# A minibinder against S-adenosylmethionine decarboxylase proenzyme

The target is S-adenosylmethionine decarboxylase proenzyme from the TACK group.

Target sequence: MAKMKVLGRHIIAELHGCDPGLLTDLDRAIEILREAVRVSGATYLGEFHRVFEPWGGFTAIVALAESHISIHTWPEYRYAALDIFTCGETADPWRAYEYIVDAYKPERVNVTEVKRGLVKIEELLKAR

Starting binder: SDEEELYEEYREAFKEAFDDFFDNYPEEVFAGAPGVSLGEPPAASLAFSQYMFDFSVRWRLEHS

Predicted starting complex, target first:
């Protein structure tokens, strides 16, 4: 009986001043995200991506048993948006955050953690 | 095994949700100059995060 669930922890990070070469290197991004999953203790389930023209920015997301980690890059602004969602108690999203930020070496980061509140199951079913 | 079957089912559903999101947000919105030039987080990035979060929660509730 699951009427209400604590949805999880959401780390939202704005990475400014990243090397555009890293922000167009999708293969490297996937490697970085997979290692971030490993160090966080989350369970990796898969990876998906889209590459956008004309600057070669991308969206990459790794699916986790506890939720997901995504990065969106805009090399034209030397900027990346990082989102780490975890549900449950076994994964440490801050370990993943630290690994990813260290790999991208941004000049400046704005970061916030948001606890996502309870969601009634009937509201989720309406979104079908 | 049961774990491998669940993993594959989740992975397939996750891909469908990911692809479905881009049916509603043309890839051109992610290229160019989304909300960053306006001093705000890009609207498409926020919408993507919320959509995948809602999917993940729904999937967990249906398979918990």

All structures here are modeled, and every statement about binding is a prediction drawn from them, not a measurement.

## Helices 1 and 3 against the target's sheet

F18T+F22E is strongly disfavored by the calculation relative to the starting binder, our first parent. In that parent's helix 1, F18 lies against target F48, H49, R50 and I61, while F22 covers target R50, F52 and T59. The variant cannot be placed reliably, plausibly because polar side chains replace rings that cover a largely nonpolar surface.

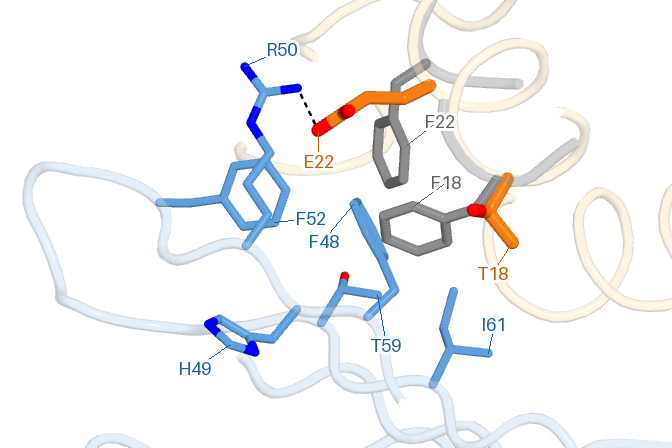
F18T+F22E, with old side chains in gray, new ones in orange, and target F48, H49, R50, F52, T59 and I61 in blue. Each close-up shows one of several predicted models, with close polar atoms joined by dashes; some don't hold up in repeat predictions, and the text doesn't count them.

P41A+M52F, in helix 3, is favored and becomes the parent. Binder P41 only grazes target E14, whereas A41 rests on target W74 and Y79. Binder F52 keeps the methionine's partners, target I61 and H68. Nearby, binder P42 shifts from target W74 and Y79 to E14, and binder S45 gains a hydrogen bond to target D83. Removing a proline may let the helix's first turn settle differently, but neither replacement is isolated.

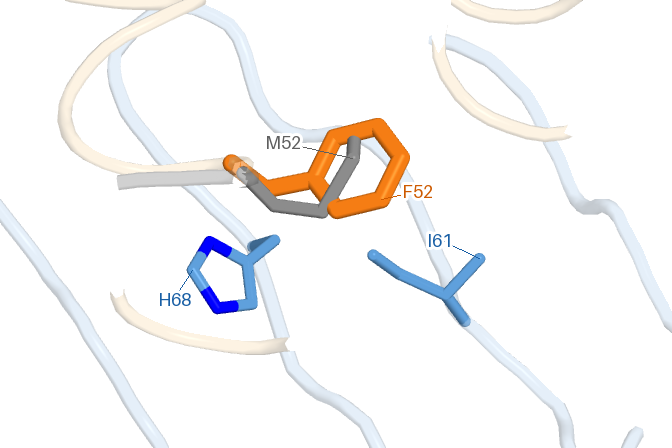
Binder M52F beside target I61 and H68.

W59F leaves the prediction essentially unchanged, so the parent stays. Neither ring makes a lasting contact with the target, which probably explains the indifference.

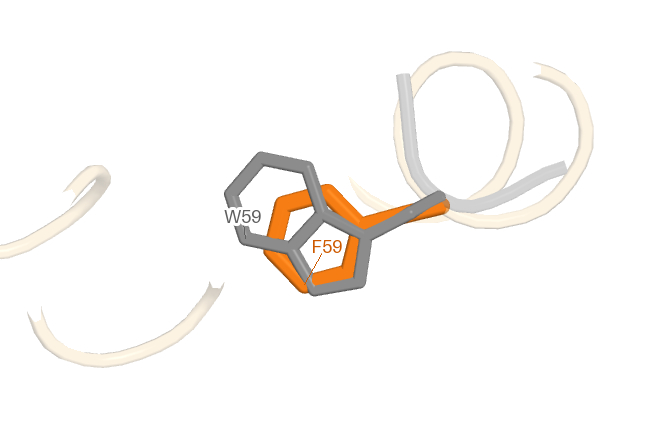
Binder W59F, with no target residue near enough to draw.

The pair F18Y+R60N is disfavored. Binder Y18 still touches target F48, H49 and I61 and hydrogen bonds to the backbone of H49 and R50, but loses the packing against R50. Binder N60 meets target E66, which the arginine only brushes. The new hydrogen bonds may not repay the cost of taking a hydroxyl out of water.

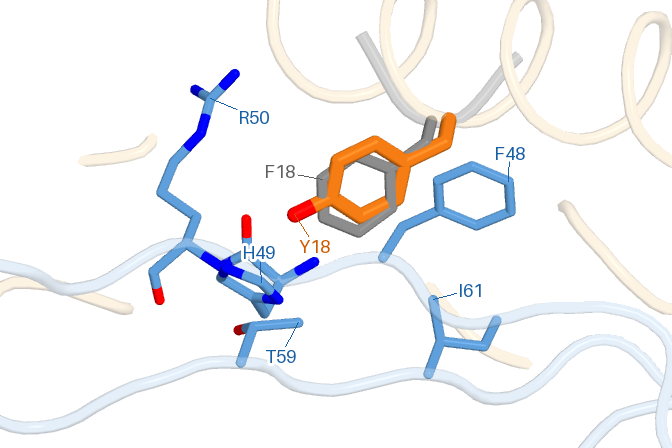
Binder F18Y among target F48, H49, R50, T59 and I61.

With F18Y+R60P, the calculation again disfavors the variant. The tyrosine makes the same contacts, while binder P60 has no stable partner and could distort helix 3. The shared tyrosine is a natural suspect, although position 60 changes both times.

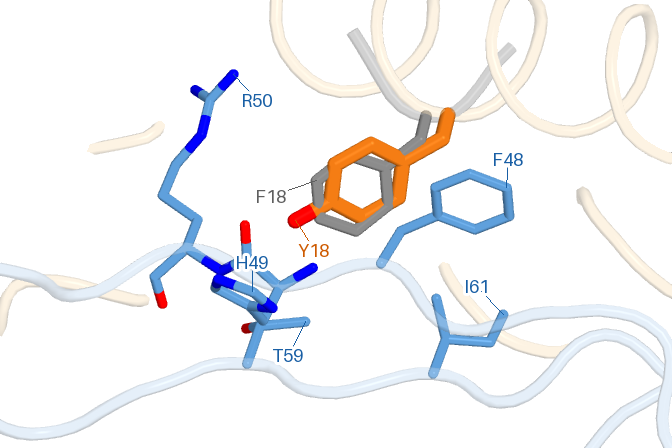
Binder F18Y in the proline variant, near target F48, H49, R50, T59 and I61.

Y10H+F18I is heavily disfavored. Binder H10 stays on target L45, with its hydrogen bond going to the backbone of target A65 instead of L64. Binder I18 retains only target F48, giving up H49, R50 and I61. A short, branched side chain apparently cannot span the strands as the ring does, though the histidine may also contribute.

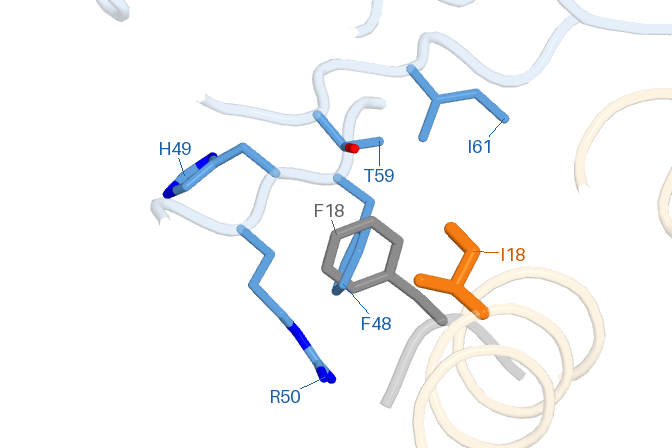
Binder F18I with target F48, H49, R50, T59 and I61.

## Around target H72, D83 and F85

F30Y+S49Y is disfavored by the calculation. In helix 2, binder F30 touches target F52, H72 and W74, but Y30 keeps only F52. Binder S49 hydrogen bonds to target H10 and H68; Y49 instead presses against target H10, I12 and D83, and the bond from binder S45 to D83 disappears. Both lost aromatic packing and crowding of a polar site could matter.

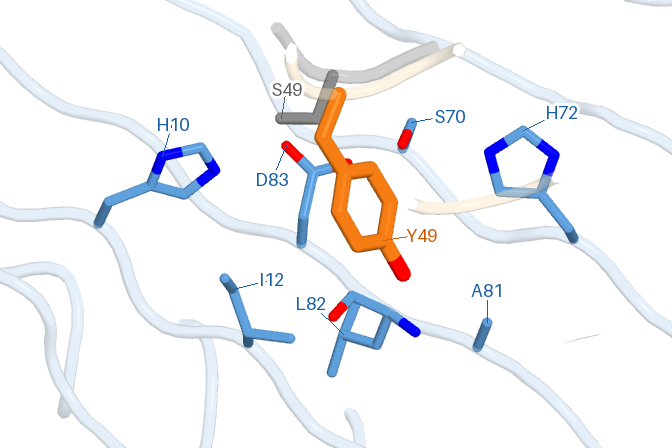
Binder S49Y near target H10, I12, S70, H72 and D83.

Y7F+F48L is likewise disfavored. Binder position 7 contacts target L45 with either ring. The larger structural change is at binder F48, which reaches across target T59, I61, S70 and H72, whereas leucine reaches only H72. That reduced coverage seems the likelier cause.

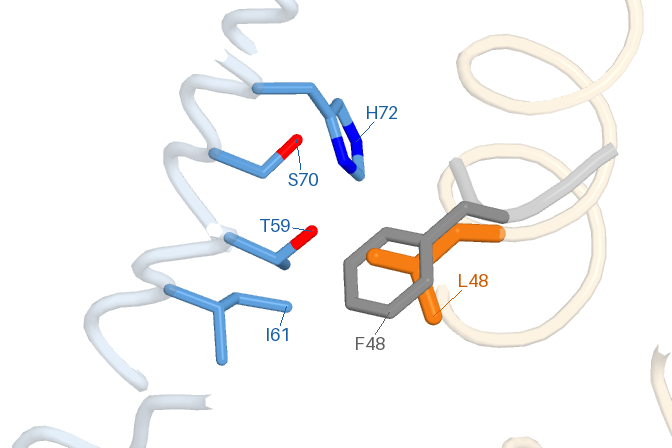
Binder F48L facing target T59, I61, S70 and H72.

For K15M+F53Y the calculation shows no real preference, and the parent is retained. Binder M15 lies on target F48 as the lysine does, and binder Y53 keeps the phenylalanine's contacts with target F85 and R116. Each replacement preserves the part that presumably does the packing, an aliphatic stem or a ring.

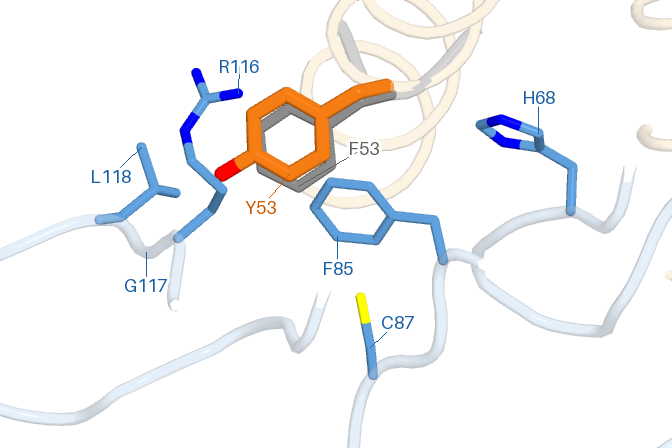
Binder F53Y near target H68, F85, R116 and G117.

## Target I61 and the surrounding strands

F52K is strongly disfavored. Binder F52 sits against target I61 and H68, and with lysine there the model finds no dependable arrangement of the complex. Burying a charge against isoleucine is a likely penalty.

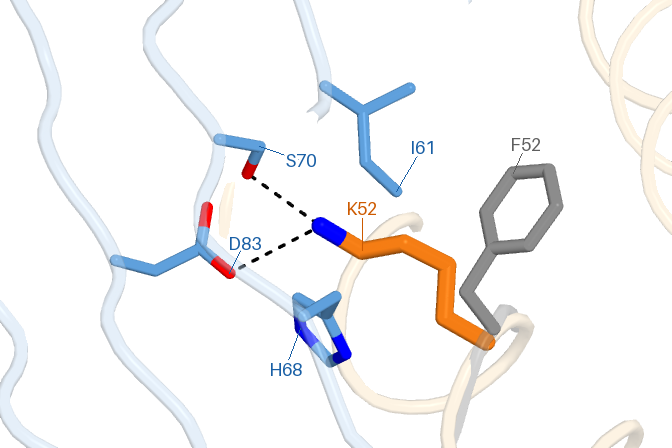
Binder F52K with target I61, H68, S70 and D83.

The variant F30Q+F52Y is also disfavored by a wide margin. Binder Y52 still meets target I61 and H68, but Q30 holds none of the ring's contacts with target F52, H72 and W74. Binder E27 also loses its salt bridge to target R50, and binder V29 its backbone hydrogen bond to target W74. This suggests that F30 anchors helix 2, without excluding a cost from the tyrosine.

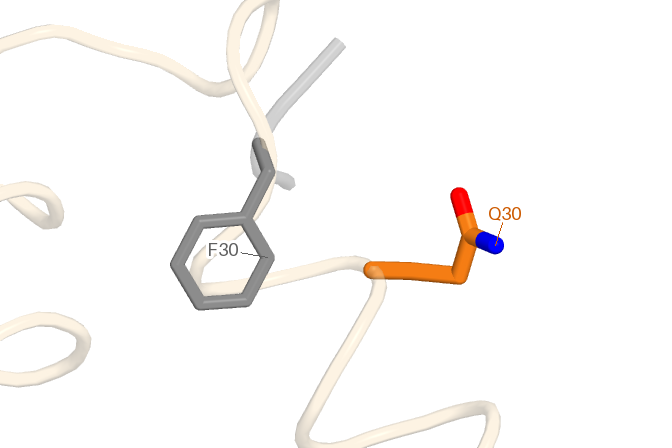
Binder F30Q, with the old binder laid onto the new pose and no target residue near enough to draw.

Given F18M+S45R, the calculation strongly disfavors the change. No trustworthy pose emerges, so we can reason only from the parent. Methionine removes the flat ring over target F48, H49, R50 and I61, and arginine replaces a small hydrogen-bond donor to target D83. Arginine complements that aspartate in charge but may be too long to fit.

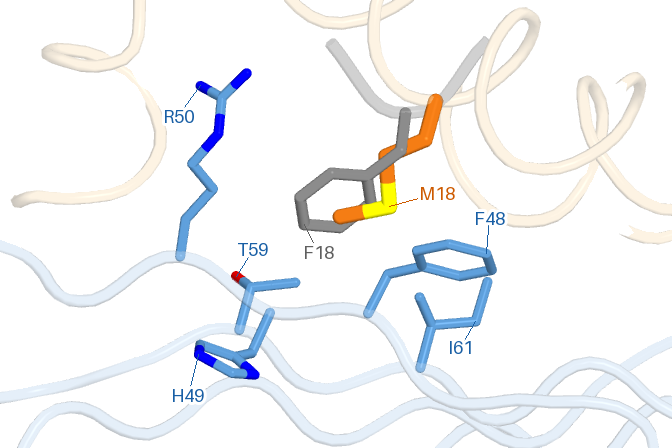
Binder F18M beside target F48, H49, R50, T59 and I61.

Y7E+F52M is favored, and both replacements pass into the new parent. Binder E7 still touches target L45, and the restored M52 still touches target I61 and H68. The contacts do not explain the gain.

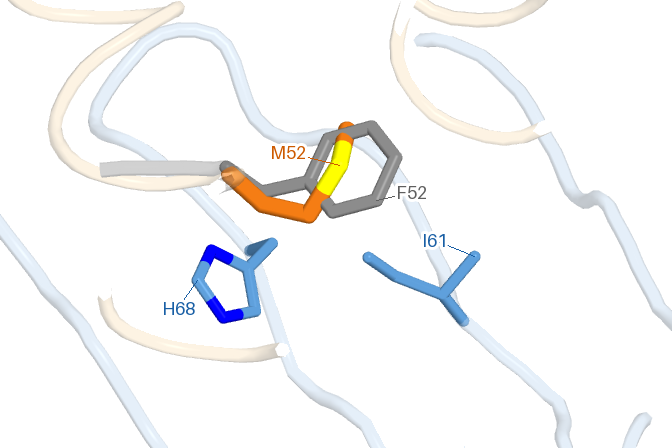
Binder F52M against target I61 and H68.

K15Q+M52F is neither favored nor disfavored, and is not carried forward. Binder Q15 stays on target F48 and binder F52 on target I61 and H68, while binder Y10 loses its hydrogen bond to the backbone of target L64. Methionine and phenylalanine thus look roughly interchangeable. That would point to P41A and Y7E for the earlier gains, unless K15Q masks a difference here.

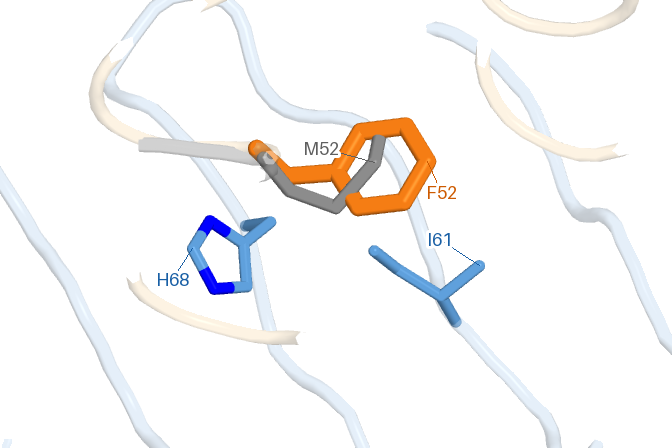
Binder M52F in the Q15 variant, with target I61 and H68.

## From target I12 to W74

P42F, on its own, is favored by the calculation and gives the next parent. Binder P42 contacts target E14; phenylalanine keeps that contact and extends to target I12. Binder L46 also reaches I12, binder S49 takes over from S45 in hydrogen bonding to target D83, and binder A41 leaves target Y79. Covering the nonpolar I12 is a plausible source of the gain.

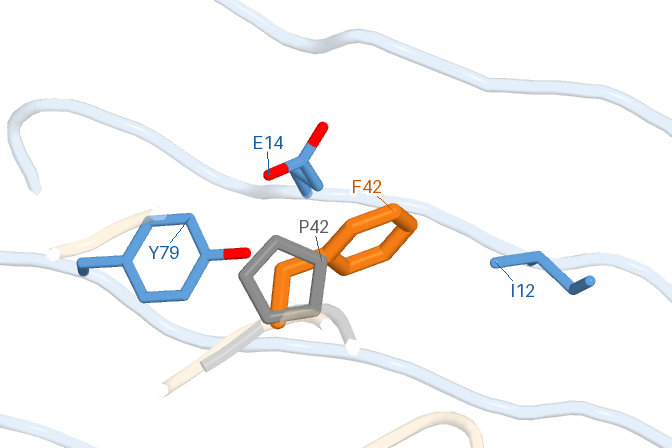
Binder P42F with target I12, E14 and Y79.

The single replacement F30V is strongly disfavored. Valine touches target F52 and makes a backbone hydrogen bond to target W74, but lacks the ring's packing against H72 and W74. Backbone hydrogen bonds from binder V29 to target W74 and from binder G32 to target W55 are lost too. Hydrophobicity alone seems insufficient, and the earlier tyrosine suggests that even an added hydroxyl may spoil the fit.

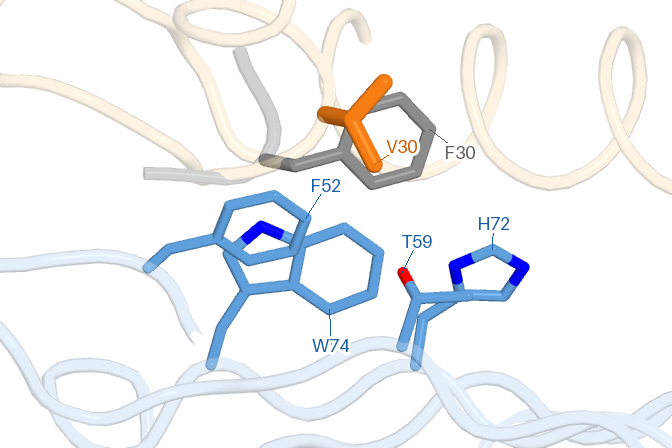
Binder F30V near target F52, T59, H72 and W74.

## The interface as a whole

The best design carries Y7E+P41A+P42F, with position 52 back to methionine. The calculation strongly favors it over the start and models its interface with confidence.

Final binder: SDEEELEEEYREAFKEAFDDFFDNYPEEVFAGAPGVSLGEAFAASLAFSQYMFDFSVRWRLEHS

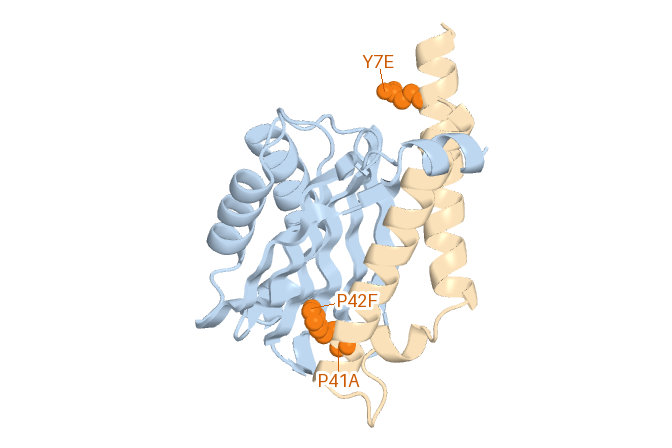
The final complex, with the target pale blue, the binder pale orange, and side chains that differ from the start as orange spheres.

The predictions favor a binder that lays phenylalanines across this target's sheet. Binder F18 covers the strands around target F48 and I61, binder F30 meets target F52, H72 and W74, binder F48 spans target T59, I61 and H72, and binder F42 reaches target I12. Single replacements support F30 and F42, whereas the case for binder F18 and F48 rests on paired changes. Binder F14 and F22 extend this surface, though neither is tested alone.

Between the rings, the predictions favor methionine or phenylalanine at binder position 52 and, less certainly, small polar side chains at 45 and 49 near target D83. The favored designs also have alanine at binder 41 and accept glutamate at 7, while positions 15, 53 and 59 tolerate the replacements tried. What they suggest avoiding is shrinking the central rings, adding hydroxyls at binder 18 or 30, putting bulky residues in place of those serines, and placing a positive charge against target I61.